# A minibinder against an archaeal glutaredoxin domain

The target is a glutaredoxin domain-containing protein from Archaea.

Target sequence: MIEIYGKSNCGYCDKSVNLAKKYKLKYEYKDATDLDTYSELLEKIGTVPTVPQIFWNGNHIGGYESFVTEIENTREYGQDGF

Starting binder sequence: SLPGESKKARLRRMMRIFSRALVQHYPDFQPPPGAEEEEEEEIEEAEMEEFNQNAFRRLQQLPQ

Modelled complex:
């Protein structure tokens, strides 16, 4: 389960959503311009320096580049299979 | 939000979260009175909403 905290007019936020769709990953997009959503994010990570902020199965992995890296690692592991 | 949490309790909890973040970025910032759940000071819901909206705007203006 992927959680993407982002906002409109955010290129990397759009890229992150499209990346989740490309790999058919289950995801939820959360709007960080919403006060309740922003406070939730702030409570989880202490500061919100940029968007997007991405969580994979509840683990904070970072922004778009971290998401790309995590997918590559997961695909390499899962694609090797054995 | 927490299960069974009233709107006023949620706003007060949000105030604590935003106050902590503002202290981190503005060393001279002093949290508003009544931000703690056990404080005796009475704060209107509208005042808490205004604080939270203002705090949100200030944090959004930090360099990224």
């Amino acid at each position: 389960m992927i959680e993407i905290y982002g906002k409109s007019n955010c290129g990397y936020c759009d890229k992150s959503v499209n990346l989740a769709k490309k790999y058919k990953l289950k995801y939820e997009y959360k709007d960080a311009t919403d006060l309740d959503t922003y406070s939730e994010l702030l409570e989880k990570i202490g500061t919100v320096p940029t968007v997007p902020q991405i969580f994979w199965n509840g683990n904070h992995i970072g922004g778009y580049e971290s998401f790309v890296t995590e997918i590559e690692n997961t695909r390499e592991y899962g694609q090797d299979g054995f | 939000s927490l299960p069974g949490e009233s709107k006023k309790a949620r706003l007060r909890r949000m105030m604590r979260i935003f106050s902590r973040a503002l202290v981190q970025h503005y060393p001279d910032f002093q949290p508003p009175p009544g931000a703690e759940e056990e404080e005796e000071e009475e704060i209107e819901e509208a005042e808490m909403e205004e604080f939270n909206q203002n705090a949100f705007r200030r944090l959004q203006q930090l360099p990224q």

All structures here are modelled, and every effect on binding is predicted from them rather than measured.

## The first helix and the loops

The first step makes the mutation I17R in the binder's first helix, where Ile17 rests against the target's Leu42 and Glu43. Against the starting design, I17R is predicted to give a better binder, and the variant becomes the reference, the design on which further mutations are made and judged. Arg17 leaves Leu42, touches target Ser39 and forms a salt bridge with Glu43, while binder Arg13 gains one with target Asp36. Positive charge probably suits this acidic stretch of target helix.

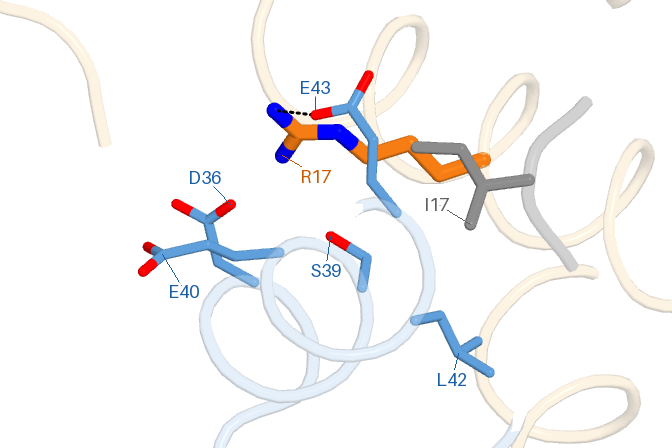
I17R beside target Asp36, Ser39, Leu42 and Glu43, with the old side chain gray, the new one orange and target residues blue. These views use one predicted model apiece and draw its polar contacts as dashes; the text counts only contacts that most of the models share.

The next step combines M14F, R17Q and F18Q. Besides the Arg17 salt bridge, it alters Met14, which touches target Leu35, Asp36 and Ser39, and Phe18, which covers target Leu35, Tyr38, Ser39 and Leu42. Predicted affinity falls far below that of the reference. The variant cannot be placed reliably on the target. Losing an aromatic contact and a charge pair together is a plausible cause, though no single mutation can be blamed.

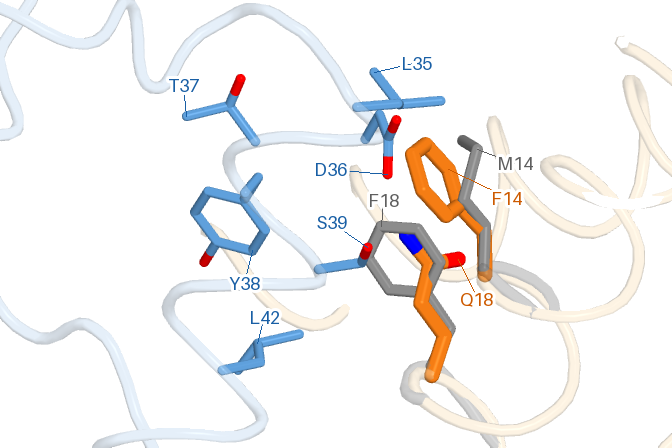
F18Q and M14F, laid onto the earlier design's pose, near target Leu35, Asp36, Tyr38, Ser39 and Leu42.

R17T, D28N and P63L replace the arginine paired with target Glu43 and two loop residues that have no lasting target contact. The predicted effect is that binding gets much stronger, and all three mutations are carried forward. Thr17 lies against target Leu42 and Glu43, and binder Arg13 moves its salt bridge from Asp36 to Glu43. Asn28 stays out of the interface, but Leu63 now meets target Val48, Thr50 and Val51. This new, largely nonpolar contact is an attractive explanation, although the step does not isolate it.

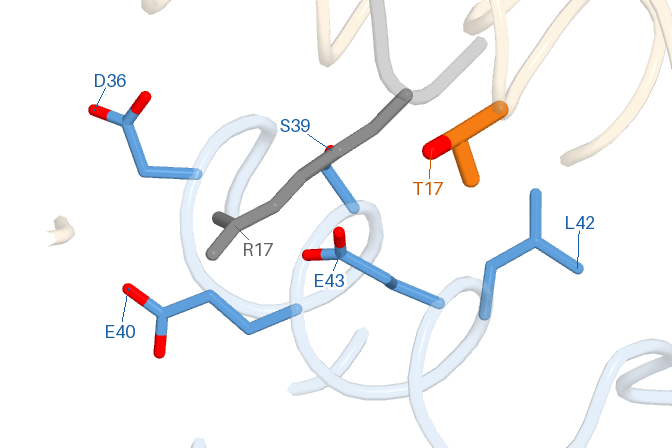
R17T beside target Ser39, Leu42 and Glu43.

E36T, E38G, E41V and I43V all fall in the loop between the binder's helices, at positions with no persistent target contact. Against the reference, they are predicted to make a better binder, and all four join the new reference. The new residues also make no lasting contact, so the interface does not explain the gain. Removing three glutamates may reduce long-range repulsion from the target's acidic residues.

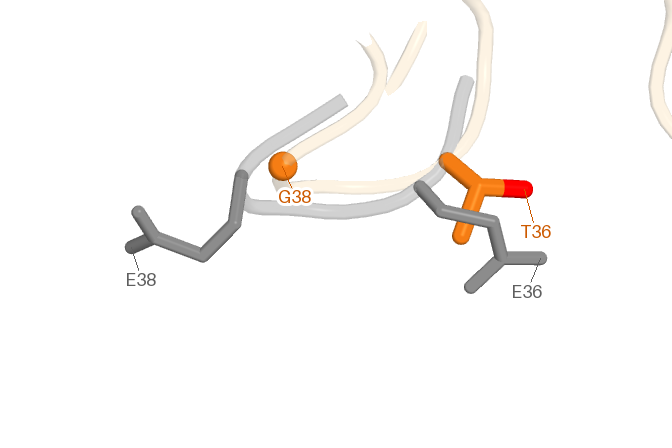
E36T and E38G, with no target residue close enough to be drawn.

## The two helices around target Leu35 and Tyr38

T17N comes with three mutations in the second helix, Q53S, F56S and Q60E. Thr17 touches target Leu42 and Glu43, Gln53 grazes target Leu35, Phe56 spans target Thr33, Asp34, Leu35 and Tyr38, and Gln60 hydrogen-bonds to the backbone of target Ala32. Computed affinity drops sharply relative to the reference. Asn17 adds hydrogen bonds to target Ser39 and Glu43, but Ser56 reaches only Leu35, and Glu60 trades the Ala32 bond for contact with Thr33. The new polar bonds probably cannot repay the loss of a large hydrophobic side chain.

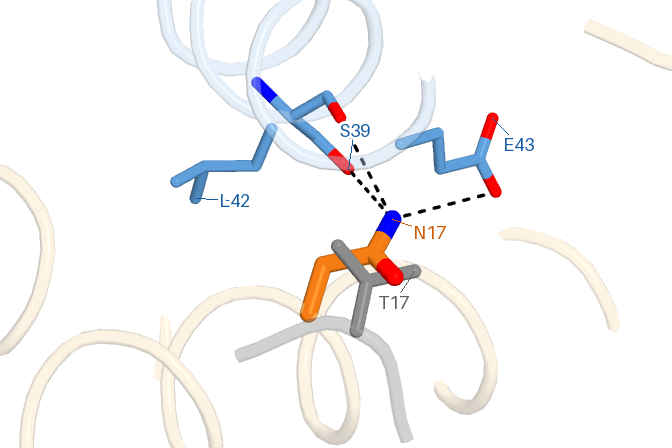
T17N beside target Ser39, Leu42 and Glu43.

L59H alone changes a leucine that leans on target Tyr38. The expected effect is that binding gets much weaker. His59 hydrogen-bonds to Tyr38 and also reaches target Leu42, while binder Gln64 loses its backbone hydrogen bonds to target Pro49 and Val51. Burying a polar ring means stripping it of water, and that may cost more than the new hydrogen bond returns.

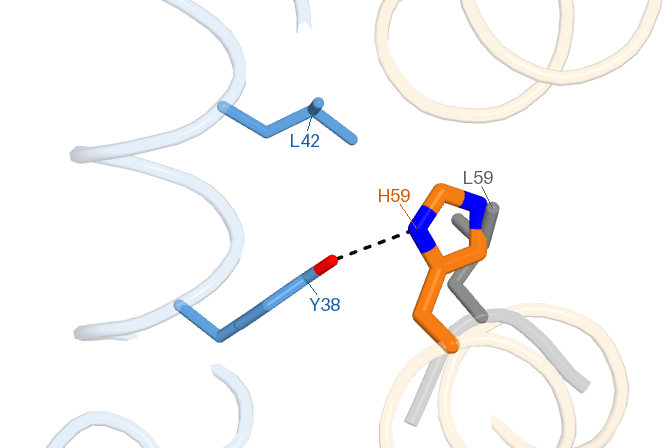
L59H beside target Tyr38 and Leu42.

The following step makes L2P, M14I, T17L and N52I. Leu2 has no regular partner, Met14 touches target Leu35 and Ser39, Thr17 touches target Leu42 and Glu43, and Asn52 only brushes Leu35. Against the reference, these mutations are predicted to leave binding about unchanged, and they are not kept. Ile14 retains only Leu35, Leu17 adds Ser39, and Pro2 and Ile52 gain nothing. The first helix may simply be redistributing its contacts.

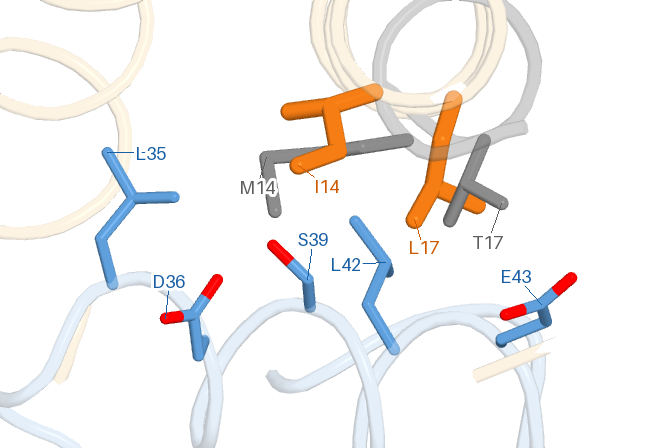
T17L and M14I near target Leu35, Ser39, Leu42 and Glu43.

N52S, F56W and Q60Y alter the asparagine at the edge of target Leu35, the phenylalanine across target Thr33, Asp34, Leu35 and Tyr38, and the glutamine bonded to target Ala32. Modelled affinity is greatly decreased relative to the reference. Ser52 remains marginal, Trp56 takes over the bond to Ala32 but leaves Asp34, and Tyr60 lies against target Lys7. Binder Gln64 loses its backbone bond to target Val51. Two enlarged side chains a helical turn apart may keep the helix from seating well.

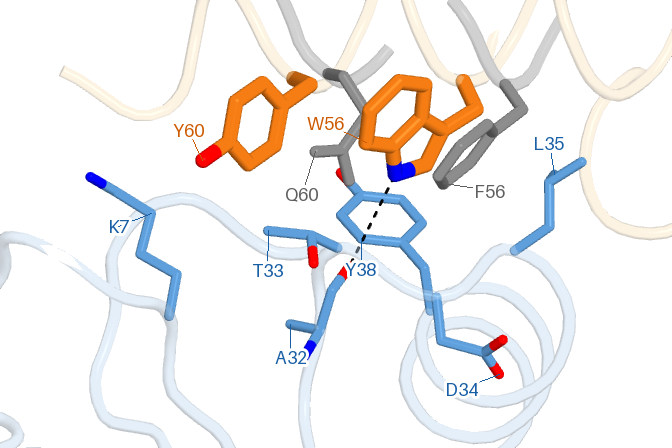
F56W and Q60Y near target Lys7, Ala32, Thr33, Leu35 and Tyr38.

M14I and T17L return with P3A and Q30K. Met14 and Thr17 lie along target Leu35, Ser39, Leu42 and Glu43, whereas the binder's Pro3 and Gln30 have no stable partners. The predicted effect is that binding gets neither stronger nor weaker, so the reference stands. Ile14 touches Leu35 and Ser39, Leu17 touches Ser39, Leu42 and Glu43, and both loop positions stay free. Two similar results suggest that positions 14 and 17 accept these aliphatic replacements without benefiting from them.

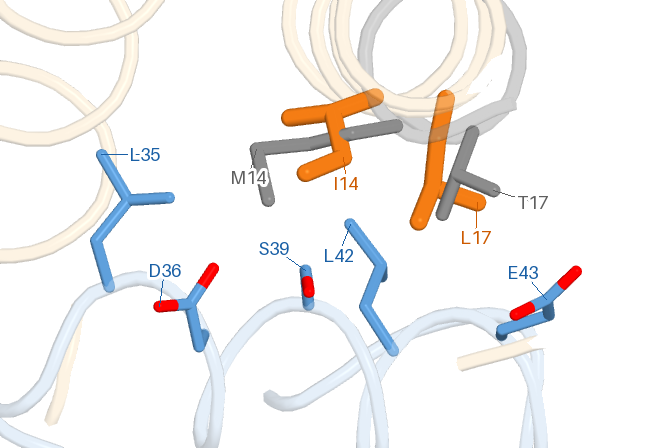
T17L and M14I beside target Leu35, Asp36, Ser39, Leu42 and Glu43.

## The helix faces and the C-terminal tail

F56L, L59F and L63Q change the two second-helix residues that meet target Tyr38, along with the tail leucine lying on target Val48, Thr50 and Val51. Against the reference, they are predicted to leave a far poorer binder. Leu56 keeps target Leu35 and Tyr38, and Phe59 keeps Tyr38, but Gln63 only skims the surface. The binder shifts, and its Gln64 loses both backbone bonds. A polar side chain at position 63 may be unable to hold the tail against the valines, though the helix mutations could also contribute.

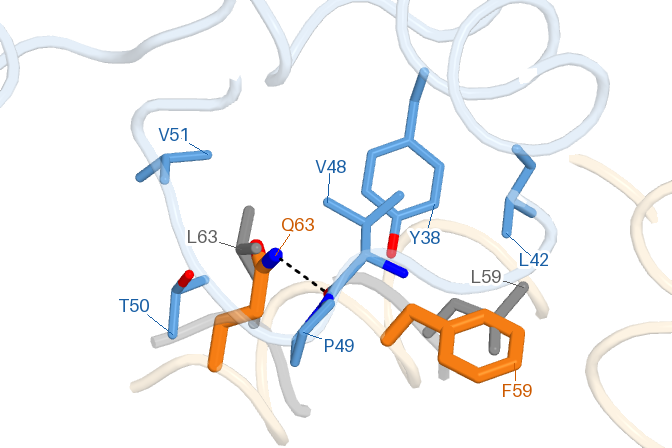
L63Q and L59F near target Tyr38, Val48, Pro49, Thr50 and Val51.

Next come F18P, Q24E, L59A and Q60E. In the reference, Phe18 covers target Tyr38, Ser39 and Leu42, Gln24 brushes target Gly46 and Thr47, Leu59 meets Tyr38, and Gln60 bonds to target Ala32. Predicted affinity is far lower than that of the reference. No dependable binding arrangement emerges. Proline probably disturbs the first helix, two hydrophobic partners of Tyr38 shrink at once, and the added negative charge may be unwelcome.

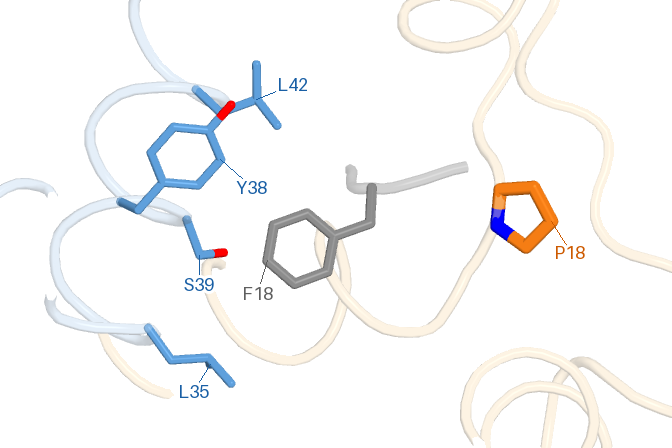
F18P, laid onto the earlier design's pose, near target Leu35, Tyr38, Ser39 and Leu42.

N52L, F56M, Q60W and L62H run along the second helix. Asn52 and Leu62 lightly touch target Leu35 and Pro49 respectively, Phe56 spans target Thr33 to Leu35 and Tyr38, and Gln60 bonds to target Ala32. Binding is predicted to get much weaker than that of the reference. Leu52 settles against Leu35, Met56 keeps most of the phenylalanine's partners, and His62 stays peripheral. Trp60 spreads over target Lys7, Ala32, Thr33 and Tyr38 without the hydrogen bond. The added contacts do not explain the loss, but as with Q60Y, a bulky ring at position 60 may fit poorly.

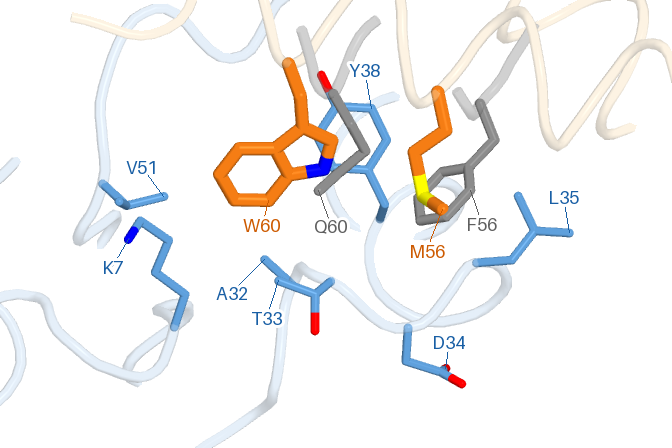
F56M and Q60W near target Lys7, Ala32, Thr33, Leu35 and Tyr38.

L11K, L63F and Q64R follow. Leu11 has no consistent contact, Leu63 lies on target Val48, Thr50 and Val51, and Gln64 pairs its backbone with those of target Pro49 and Val51. Against the reference, the variant is predicted to be a much poorer binder. Phe63 touches only Val48 and Pro49, and neither Arg64 nor Lys11 holds a contact. Backbone bonds need no particular side chain, so their loss suggests that the larger residues displace the tail.

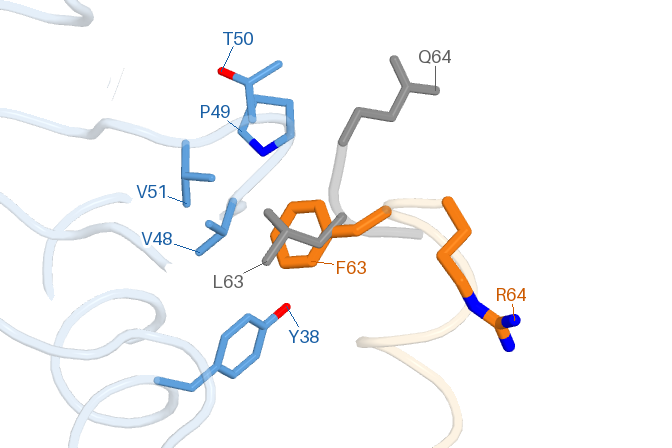
L63F and Q64R near target Val48, Pro49, Thr50 and Val51.

F56L and L59F are tried again, now with Q53M. Phe56 and Leu59 share target Tyr38, while Gln53 scarcely reaches target Leu35. Computed affinity roughly matches that of the reference, which is retained. Leu56 touches Leu35 and Tyr38, Phe59 touches Tyr38, and the binder's Met53, Asn52 and Phe18 all close onto Leu35. Binder Gln64 loses both backbone bonds, so these appear dispensable here. The contrast with the step that joined F56L and L59F to L63Q points to the value of Leu63, although Met53 may be compensating for a loss.

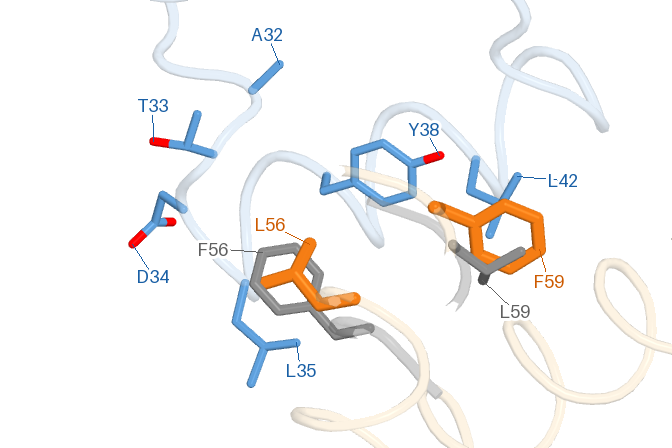
F56L and L59F near target Thr33, Leu35, Tyr38 and Leu42.

## The charged rim and the hydrophobic centre

R10K replaces an arginine that forms a salt bridge with target Asp36. Binding is expected to get neither stronger nor weaker, and the reference keeps its arginine. Lys10 makes the same salt bridge, which suggests that either positive side chain can serve.

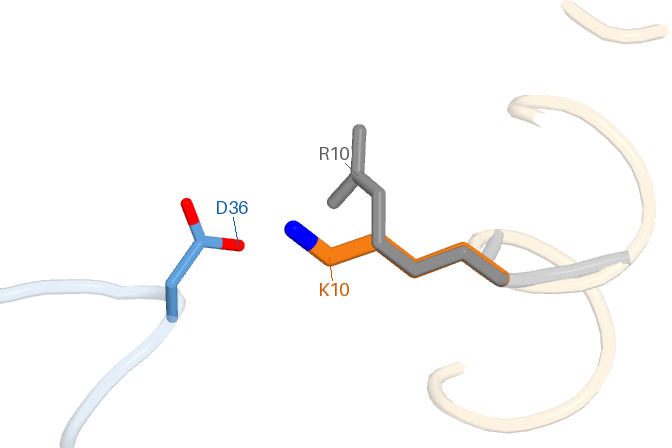
R10K beside target Asp36.

F18M, Q24K, N52Y and F56I replace both phenylalanines that meet target Tyr38, together with Gln24, which grazes target Gly46 and Thr47, and Asn52, which grazes target Leu35. Against the reference, they are predicted to give a far poorer binder. The modelled complex is too uncertain to show new contacts. Methionine and isoleucine are still hydrophobic, so shape may matter as well as nonpolar character, though the other two mutations cannot be excluded.

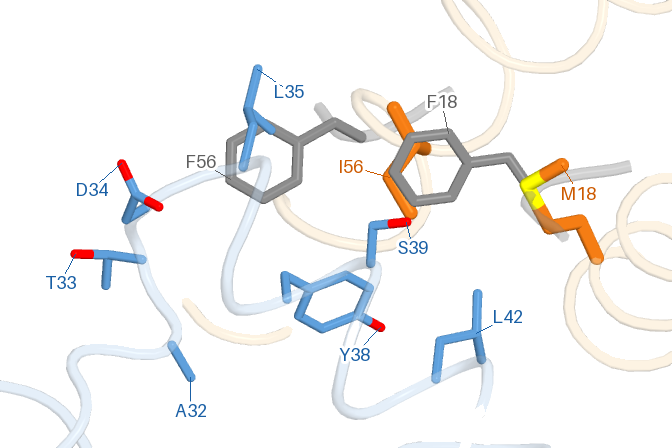
F56I and F18M near target Thr33, Leu35, Tyr38, Ser39 and Leu42.

F56K, L59P and Q64H alter the phenylalanine and leucine beside target Tyr38 and the glutamine whose backbone pairs with target Pro49 and Val51. Predicted affinity decreases steeply relative to the reference. The binder finds no well-defined position on the target. A charge in a hydrophobic contact and a proline within the second helix are both plausible causes.

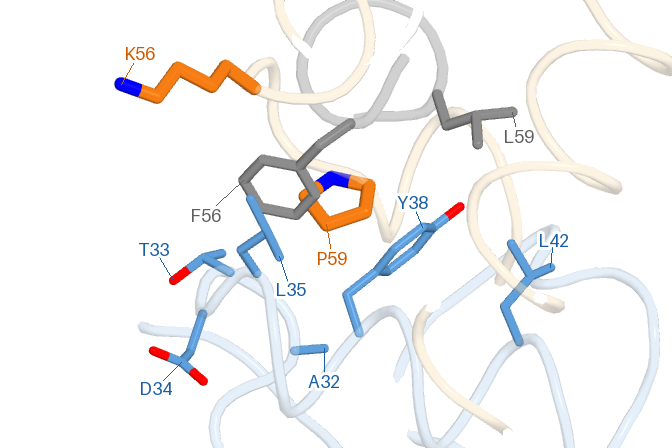
F56K and L59P, laid onto the earlier design's pose, near target Thr33, Leu35, Tyr38 and Leu42.

## The whole interface

The best design overall is the reference established in the fourth step. It differs from the start by I17T, D28N, E36T, E38G, E41V, I43V and P63L, and is predicted to bind far better, with a confidently modelled interface.

Final binder sequence: SLPGESKKARLRRMMRTFSRALVQHYPNFQPPPGATEGEEVEVEEAEMEEFNQNAFRRLQQLLQ

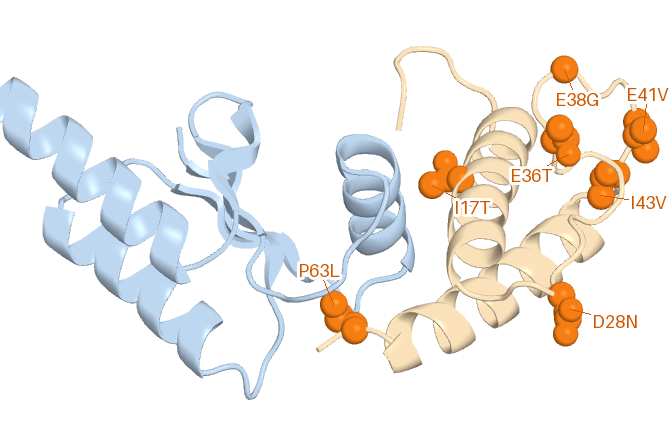
The final complex, with the target pale blue, the binder pale orange and the side chains that differ from the start as orange spheres.

The predictions favor a hydrophobic centre in which the binder's Phe18, Ala21, Phe56 and Leu59 cover the target's Leu35, Tyr38 and Leu42. Phenylalanine is the best-supported choice at 18 and 56, although neither is changed alone, and leucine at 56 with phenylalanine at 59 is tolerated alongside Met53. They also favor leucine at 63 against target Val48, Thr50 and Val51, and glutamine at 60 to bond with the backbone of target Ala32.

At the rim, the favored design has positive side chains at 10 and 13 facing target Asp36 and Glu43, and a less acidic connecting loop. Positions 14 and 17 allow some variety. The predictions argue against polar or charged residues at 18, 56, 59 and 63, prolines within the helices, and bulky rings at 60 or 63. Of these warnings, only the one against histidine at 59 rests on a single mutation, and the others are inferred from combinations.